Student: What kind of surface does this nanobody cover on its target, a DUF3562 domain-containing protein from the Sinorhizobium/Ensifer group?

The target sequence is: MEIETPIALHDADMLSVVFEELLQDYQTSRDSAVAEGILTRLIFTYDLGVRDPVLLKMLTVPFLRQRLSGTQ

The starting nanobody is: QVQLVESGGGLVQAGGSLRLSCAASGRTSDIYMMGWFRQAPGKERDIVAAILTGNGGIYYADSVKGRFTISRDNAKNTVYLQMNSLKPEDTAVYYCNALRQEENSDPPSNSWGQGTQVTVSS

Tutor: It covers a mostly helical face and a short connecting loop, where nonpolar side chains lie among charged ones. Residues are numbered sequentially along each chain, without an antibody numbering scheme. All structures and outcomes here come from computation, so real binding may differ.

Student: What happens with Pro107 to Leu, in the binder's CDR3?

Tutor: The proline has no consistent contact with the target. The mutation is predicted to strengthen binding, and it is carried forward. Leu107 rests against the target's Thr40 and Phe44, probably covering nonpolar surface that proline misses. The binder also shifts: its Tyr32 gains a hydrogen bond to the target's Arg41, while its Tyr59 loses one to the target's Asp52. The benefit may therefore extend beyond the leucine's own contacts.

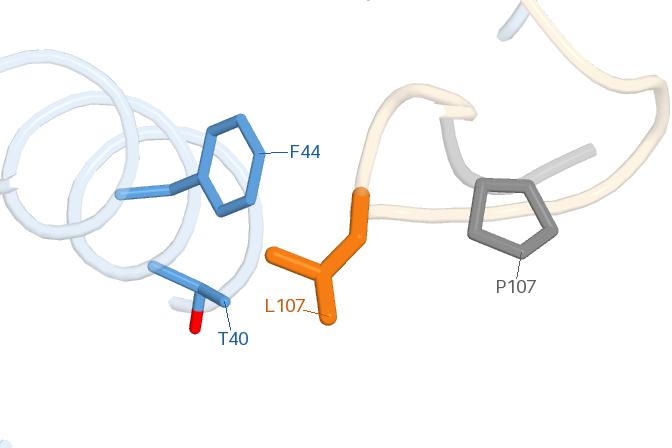
Pro107 to Leu, with the old binder overlaid on the new pose, the old side chain in gray, the new in orange, and the target's Thr40 and Phe44 in blue. Here and below, any dashes link polar atoms that lie close in one sampled model; the text counts only contacts that most of the models share.

Student: And Tyr59 to Gln, in CDR2?

Tutor: The binder's tyrosine lies against the target's Asp52 and Leu55. Computed binding goes down sharply, and the candidate has no reliable placement on the target. There are no new contacts to interpret, but a polar amide is plausibly a poor cover for Leu55.

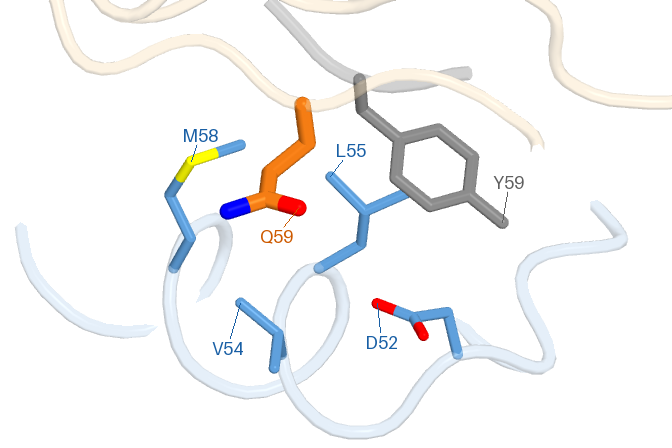
Tyr59 to Gln, with the target's Asp52, Val54, Leu55 and Met58.

Student: What about Leu52 to Gln, in the same loop?

Tutor: The binder's Leu52 sits on the target's Met58 and Leu59. This mutation is predicted to weaken binding, and the binder's position becomes uncertain. Glutamine is similar in size, so the likely difficulty is burying a polar group against greasy side chains.

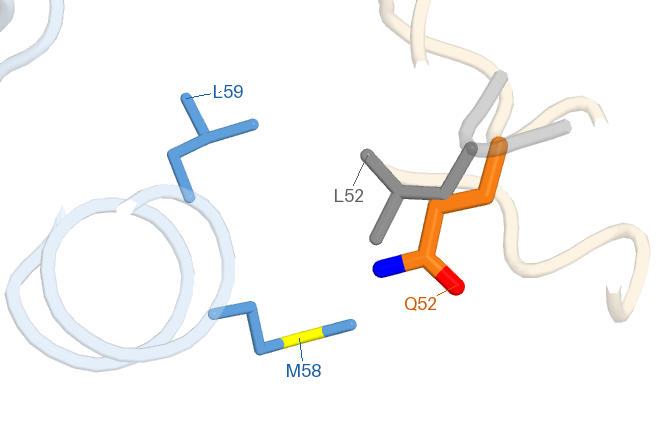
Leu52 to Gln, overlaid on the earlier design's pose, with the target's Met58 and Leu59.

Student: How does Leu99 to Phe fare, in CDR3?

Tutor: In the best design so far, this leucine meets the target's Leu48. The modelled interface deteriorates greatly, with no dependable arrangement of the two proteins. Phenylalanine is hydrophobic too, which suggests that its larger, flat ring does not fit the space.

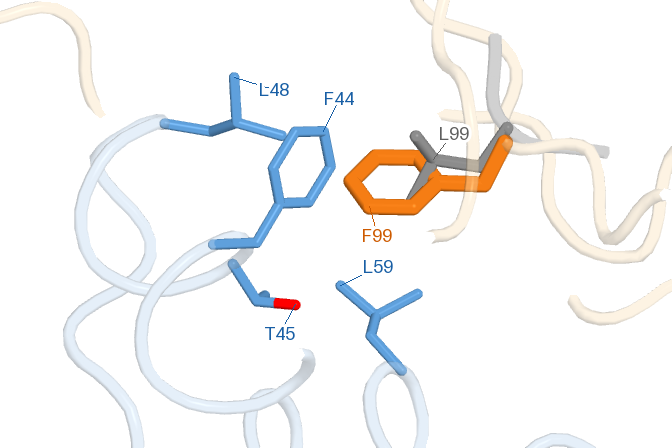
Leu99 to Phe, with the target's Phe44, Thr45, Leu48 and Leu59.

Student: And Leu99 to Tyr?

Tutor: It replaces the same leucine beside the target's Leu48. Computed binding falls steeply, again without a trustworthy pose. The ring fares badly with or without a hydroxyl, so bulk or shape is the likely problem. Leu99 stays.

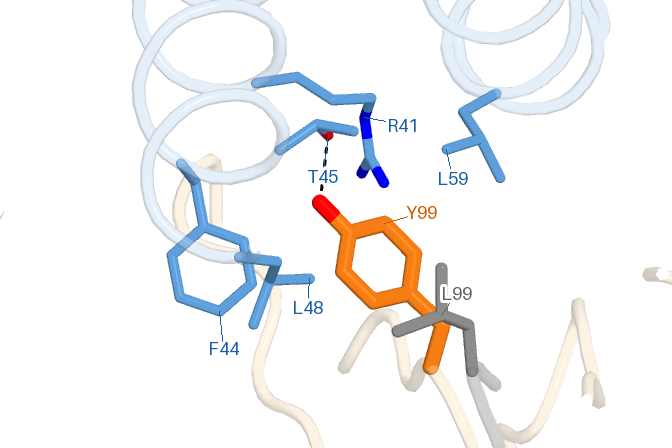
Leu99 to Tyr, with the target's Arg41, Phe44, Thr45, Leu48 and Leu59.

Student: What does Met33 to Val do, in CDR1?

Tutor: The methionine leans on the target's Leu59. The modelled interface deteriorates. Valine still reaches Leu59, and the binder's Ile47 even gains contact with the target's Leu55, so the contacts alone don't explain it. Perhaps the longer, flexible methionine fills the space better.

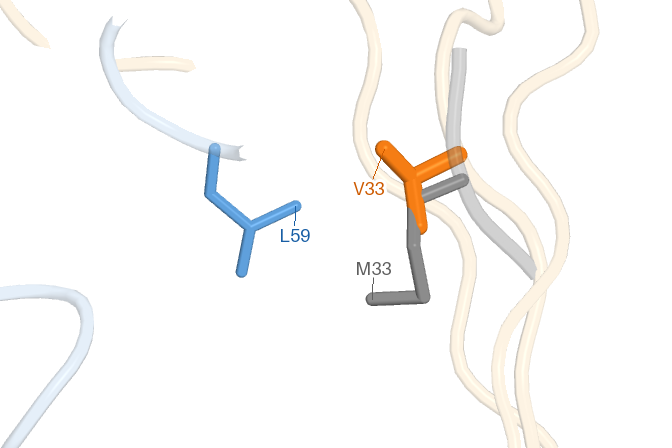
Met33 to Val, with the target's Leu59.

Student: What about its neighbour, Tyr32 to Trp?

Tutor: Tyr32 hydrogen-bonds to the target's Arg41 and lies against its Leu59 and Pro62. The swap is predicted to weaken binding. Tryptophan keeps the nonpolar contacts but loses the hydrogen bond, probably because it lacks tyrosine's hydroxyl. Hydrogen bonds from the binder's Ile47 backbone to the target's Gly49, and from the binder's Gln101 to the target's Gln66, also disappear.

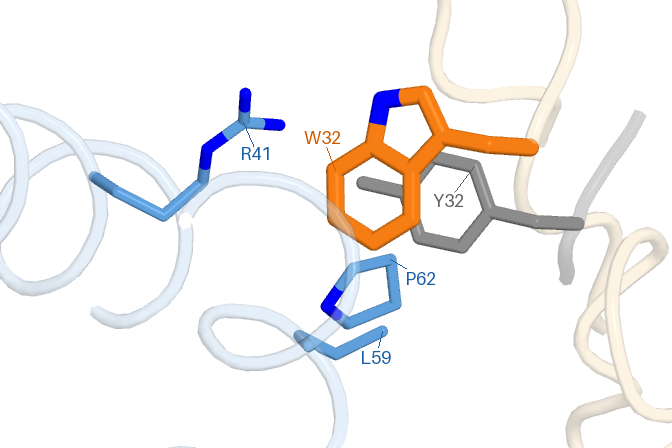
Tyr32 to Trp, with the target's Arg41, Leu59 and Pro62.

Student: And Asn104 to His, in CDR3?

Tutor: Asn104 makes a backbone hydrogen bond to the target's Gln66. Computed binding stays about level, and the asparagine is retained. Histidine only grazes Gln66, which suggests that the bond contributes little.

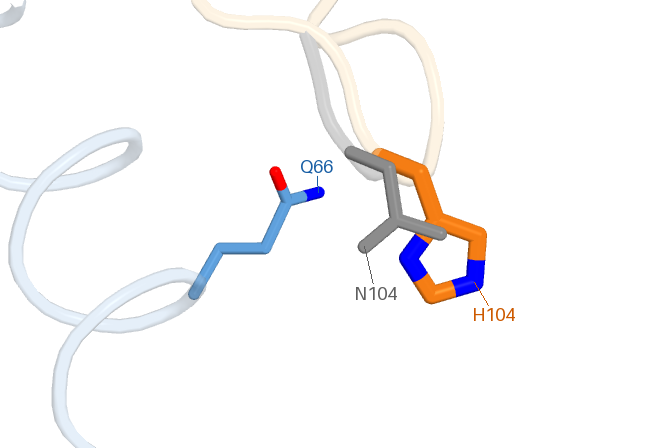
Asn104 to His, with the target's Gln66.

Student: What does reversing a charge with Glu103 to Lys do?

Tutor: The glutamate just brushes the target's Gln66. The modelled interface is essentially unchanged, and the mutation is not kept. Lysine makes the same faint contact, so this position seems too peripheral for its charge to matter much.

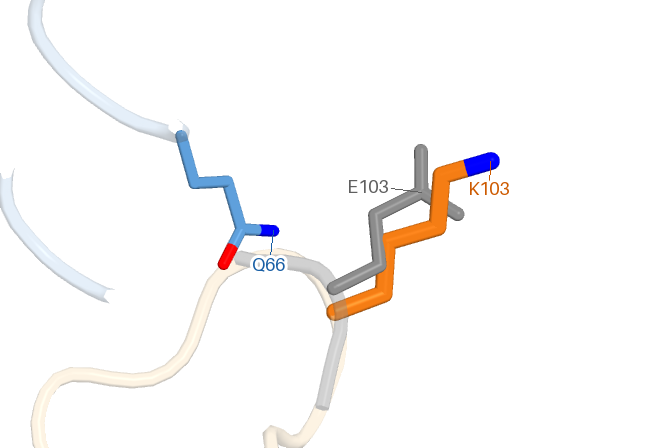
Glu103 to Lys, with the target's Gln66.

Student: How about Tyr32 to Met?

Tutor: This replaces the tyrosine that bonds to the target's Arg41 and covers its Leu59 and Pro62. Computed binding goes down. Methionine preserves the nonpolar contacts, and the binder gains others through Leu99 and Asn110, but the Arg41 bond is gone. As with tryptophan, hydrophobic contact alone appears insufficient.

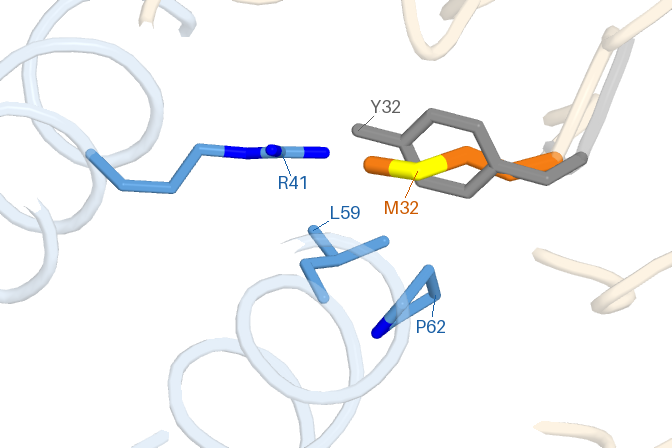
Tyr32 to Met, with the target's Arg41, Leu59 and Pro62.

Student: What happens with the binder's Tyr59 to Leu?

Tutor: The starting point is again the ring against the target's Asp52 and Leu55. Binding is predicted to remain about the same, so tyrosine stays. Leucine nestles against the target's Leu55, Met58 and Leu59, suggesting that a sizeable nonpolar side chain can replace the ring. Gains may offset losses elsewhere, which include the bond from the binder's Tyr32 to the target's Arg41.

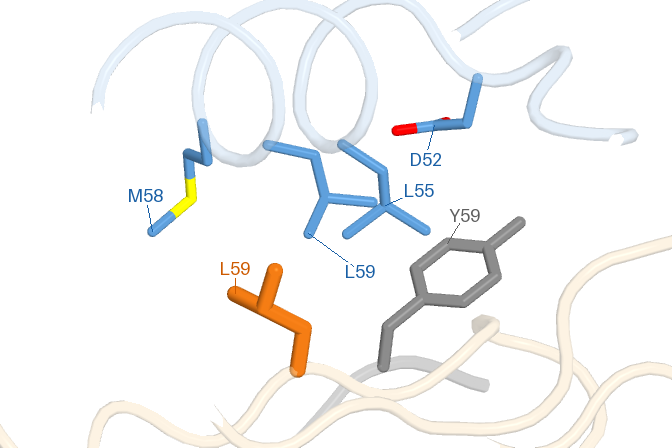
Tyr59 to Leu, with the target's Asp52, Leu55, Met58 and Leu59.

Student: And Tyr32 to Thr?

Tutor: Tyrosine here spans the target's Arg41, Leu59 and Pro62. The modelled interface deteriorates. Threonine loses those contacts and only skims the target's Phe63, while the binder's Leu99 parts from the target's Leu48. Threonine has a hydroxyl but is presumably too short, so tyrosine's advantage seems to be a ring and a hydroxyl with enough reach.

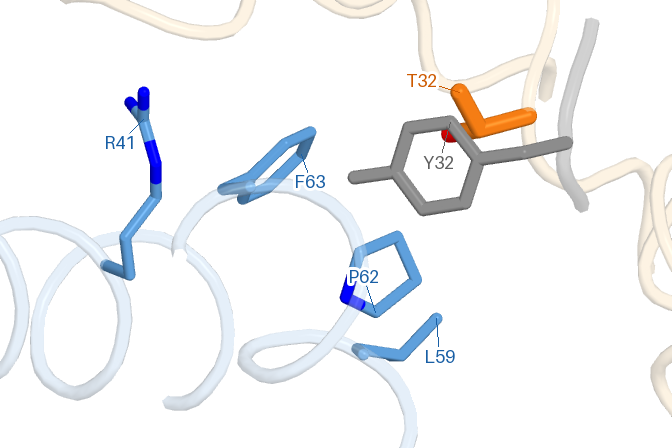
Tyr32 to Thr, with the target's Arg41, Leu59, Pro62 and Phe63.

Student: What about Gln101 to Glu, in CDR3?

Tutor: Gln101 hydrogen-bonds to the target's Arg41 and Gln66 and touches its Pro62. Computed binding goes up, making this candidate the best design so far. Glu101 forms a salt bridge with Arg41 and a hydrogen bond to the backbone of the target's Phe63. The shape hardly changes, so pairing a negative charge with the arginine probably outweighs losing the Gln66 bond.

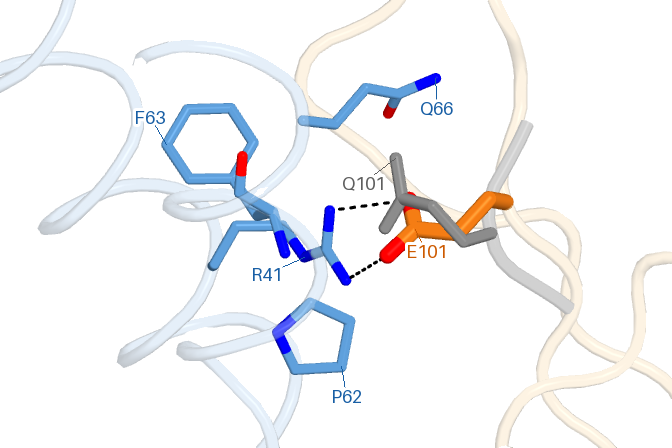
Gln101 to Glu, with the target's Arg41, Pro62, Phe63 and Gln66.

Student: And Asp106 to Pro?

Tutor: Asp106 forms a salt bridge with the target's Arg67, touches its Gly37 and Phe63, and bonds through its own backbone to the target's Arg41. The modelled interface improves, and the mutation joins Leu107 and Glu101. Proline gives up the salt bridge but keeps the other contacts and adds the target's Thr40. Its nonpolar ring may suit this spot better, and may stiffen the loop in a useful shape.

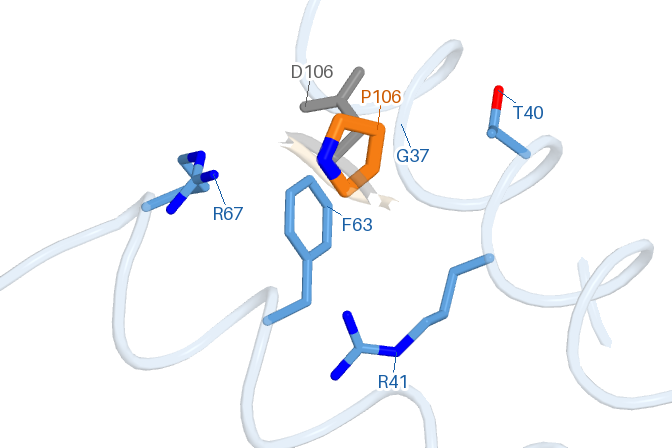
Asp106 to Pro, with the target's Gly37, Thr40, Arg41, Phe63 and Arg67.

Student: What does Ser105 to Arg do next door?

Tutor: The serine has no lasting contact with the target. The mutation is predicted to weaken binding. Arginine makes only glancing contact with the target's Phe63, so it adds bulk and charge without finding a good partner. The contacts show no clear cause for the decline.

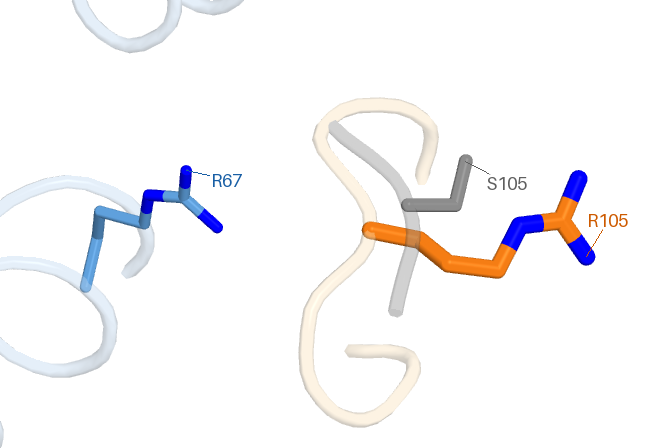
Ser105 to Arg, with the target's Arg67.

Student: How does Gly57 to Ile fare, in CDR2?

Tutor: Glycine has no side chain and no regular contact with the target here. Computed binding goes up, and this candidate becomes the best design so far. Ile57 settles against the target's Met58, probably extending the hydrophobic cover provided by the binder's Leu52. In the framework, the binder's Arg45 gains contact with the target's Leu48, and its Ile47 regains the backbone bond to the target's Gly49.

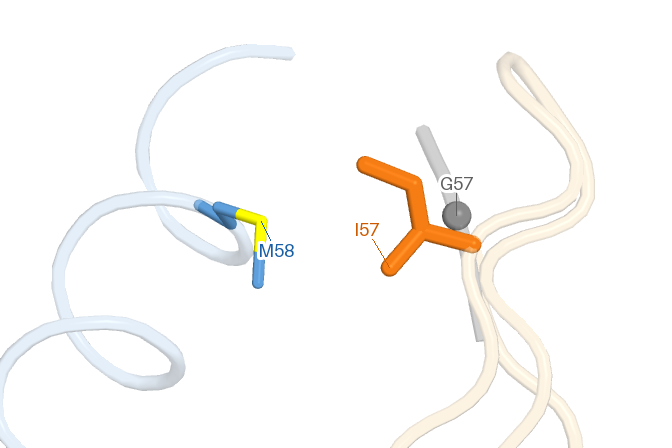
Gly57 to Ile, with the target's Met58.

Student: And Ser105 to Tyr?

Tutor: In the best design so far, the serine lightly brushes the target's Phe63. The modelled interface deteriorates. Tyrosine only grazes the target's Arg41 and Phe63. Since arginine also fares worse, this part of the loop may prefer a small residue, though the contacts don't establish why.

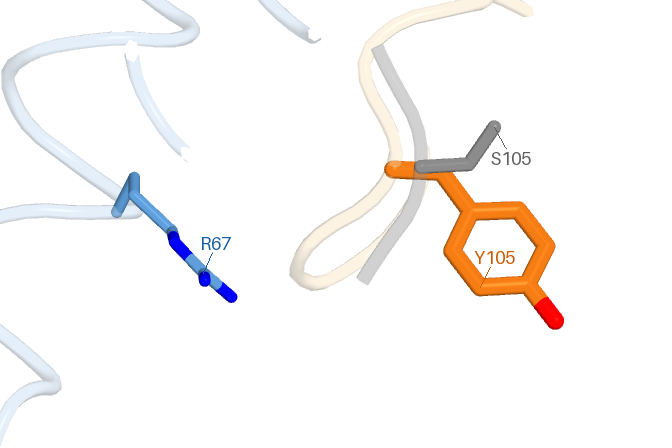
Ser105 to Tyr, with the target's Arg67.

Student: What about Pro108 to Asp?

Tutor: Pro108 rests on the target's Phe44. The mutation is predicted to weaken binding severely, leaving no credible pose. Aspartate would put a charge against an aromatic face and remove proline's constraint on the loop, and either could be responsible.

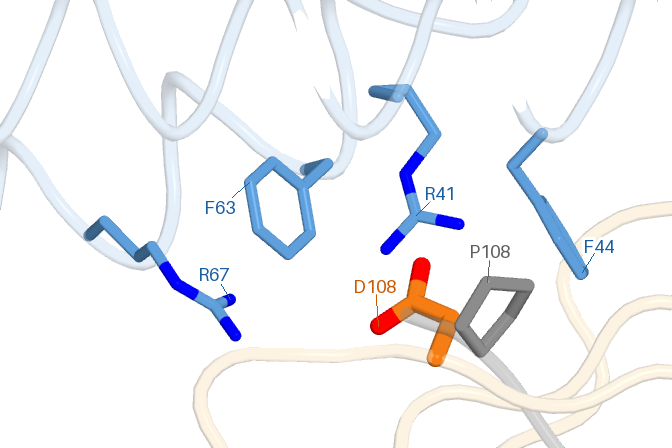
Pro108 to Asp, with the target's Arg41, Phe44, Phe63 and Arg67.

Student: And the binder's Tyr59 to Val?

Tutor: The tyrosine still lies against the target's Asp52 and Leu55. Computed binding goes down. Valine touches the target's Leu55, Met58 and Leu59, as leucine does, but the binder's Tyr32 and Met33 both lose contact with the target's Leu59, and Tyr32 also leaves its Pro62. Valine may be too small to keep the binder well seated, although leucine, tried on an earlier design, shares some of these losses.

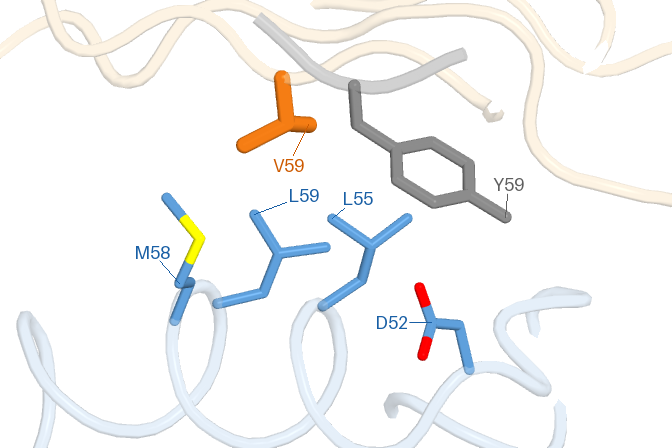
Tyr59 to Val, with the target's Asp52, Leu55, Met58 and Leu59.

Student: Which design comes out best overall?

Tutor: The one combining Pro107 to Leu, Gln101 to Glu, Asp106 to Pro and Gly57 to Ile. It is predicted to bind far more strongly than the starting nanobody, and its interface is modelled with confidence.

Its sequence is: QVQLVESGGGLVQAGGSLRLSCAASGRTSDIYMMGWFRQAPGKERDIVAAILTGNGIIYYADSVKGRFTISRDNAKNTVYLQMNSLKPEDTAVYYCNALREEENSPLPSNSWGQGTQVTVSS

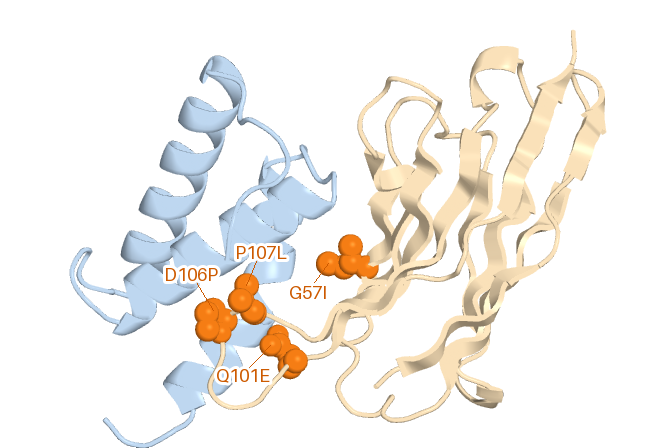
The whole final complex, with the target in pale blue, the binder in pale orange, and the side chains that differ from the start as orange spheres.

Student: So what does this target want from a binder?

Tutor: The predictions favor well-fitted nonpolar cover over its helices. The binder's Pro106, Leu107 and Pro108 cover the area around the target's Thr40 and Phe44, while its Leu99 fits against the target's Phe44 and Leu48. The target's Met58 and Leu59 suit the binder's Met33, Leu52 and Ile57, and its Leu55 suits tyrosine or leucine at binder position 59.

The main polar anchor is the target's Arg41, which takes a salt bridge from the binder's Glu101 and hydrogen bonds from its Tyr32 and the backbone of its Pro106. The binder's framework also contributes, with Phe37, Arg45, Ile47 and Trp112 meeting the target from Asp47 to Val50, and Glu44 pairing with the target's Arg51, though no candidate mutates these positions.

On the binder, the predictions argue against aromatic rings at 99, glutamine at 52 or 59, aspartate at 108, valine at 33 or 59, large side chains at 105, and replacing Tyr32. Positions 103 and 104 look tolerant, but the mutations tried there bring no predicted gain.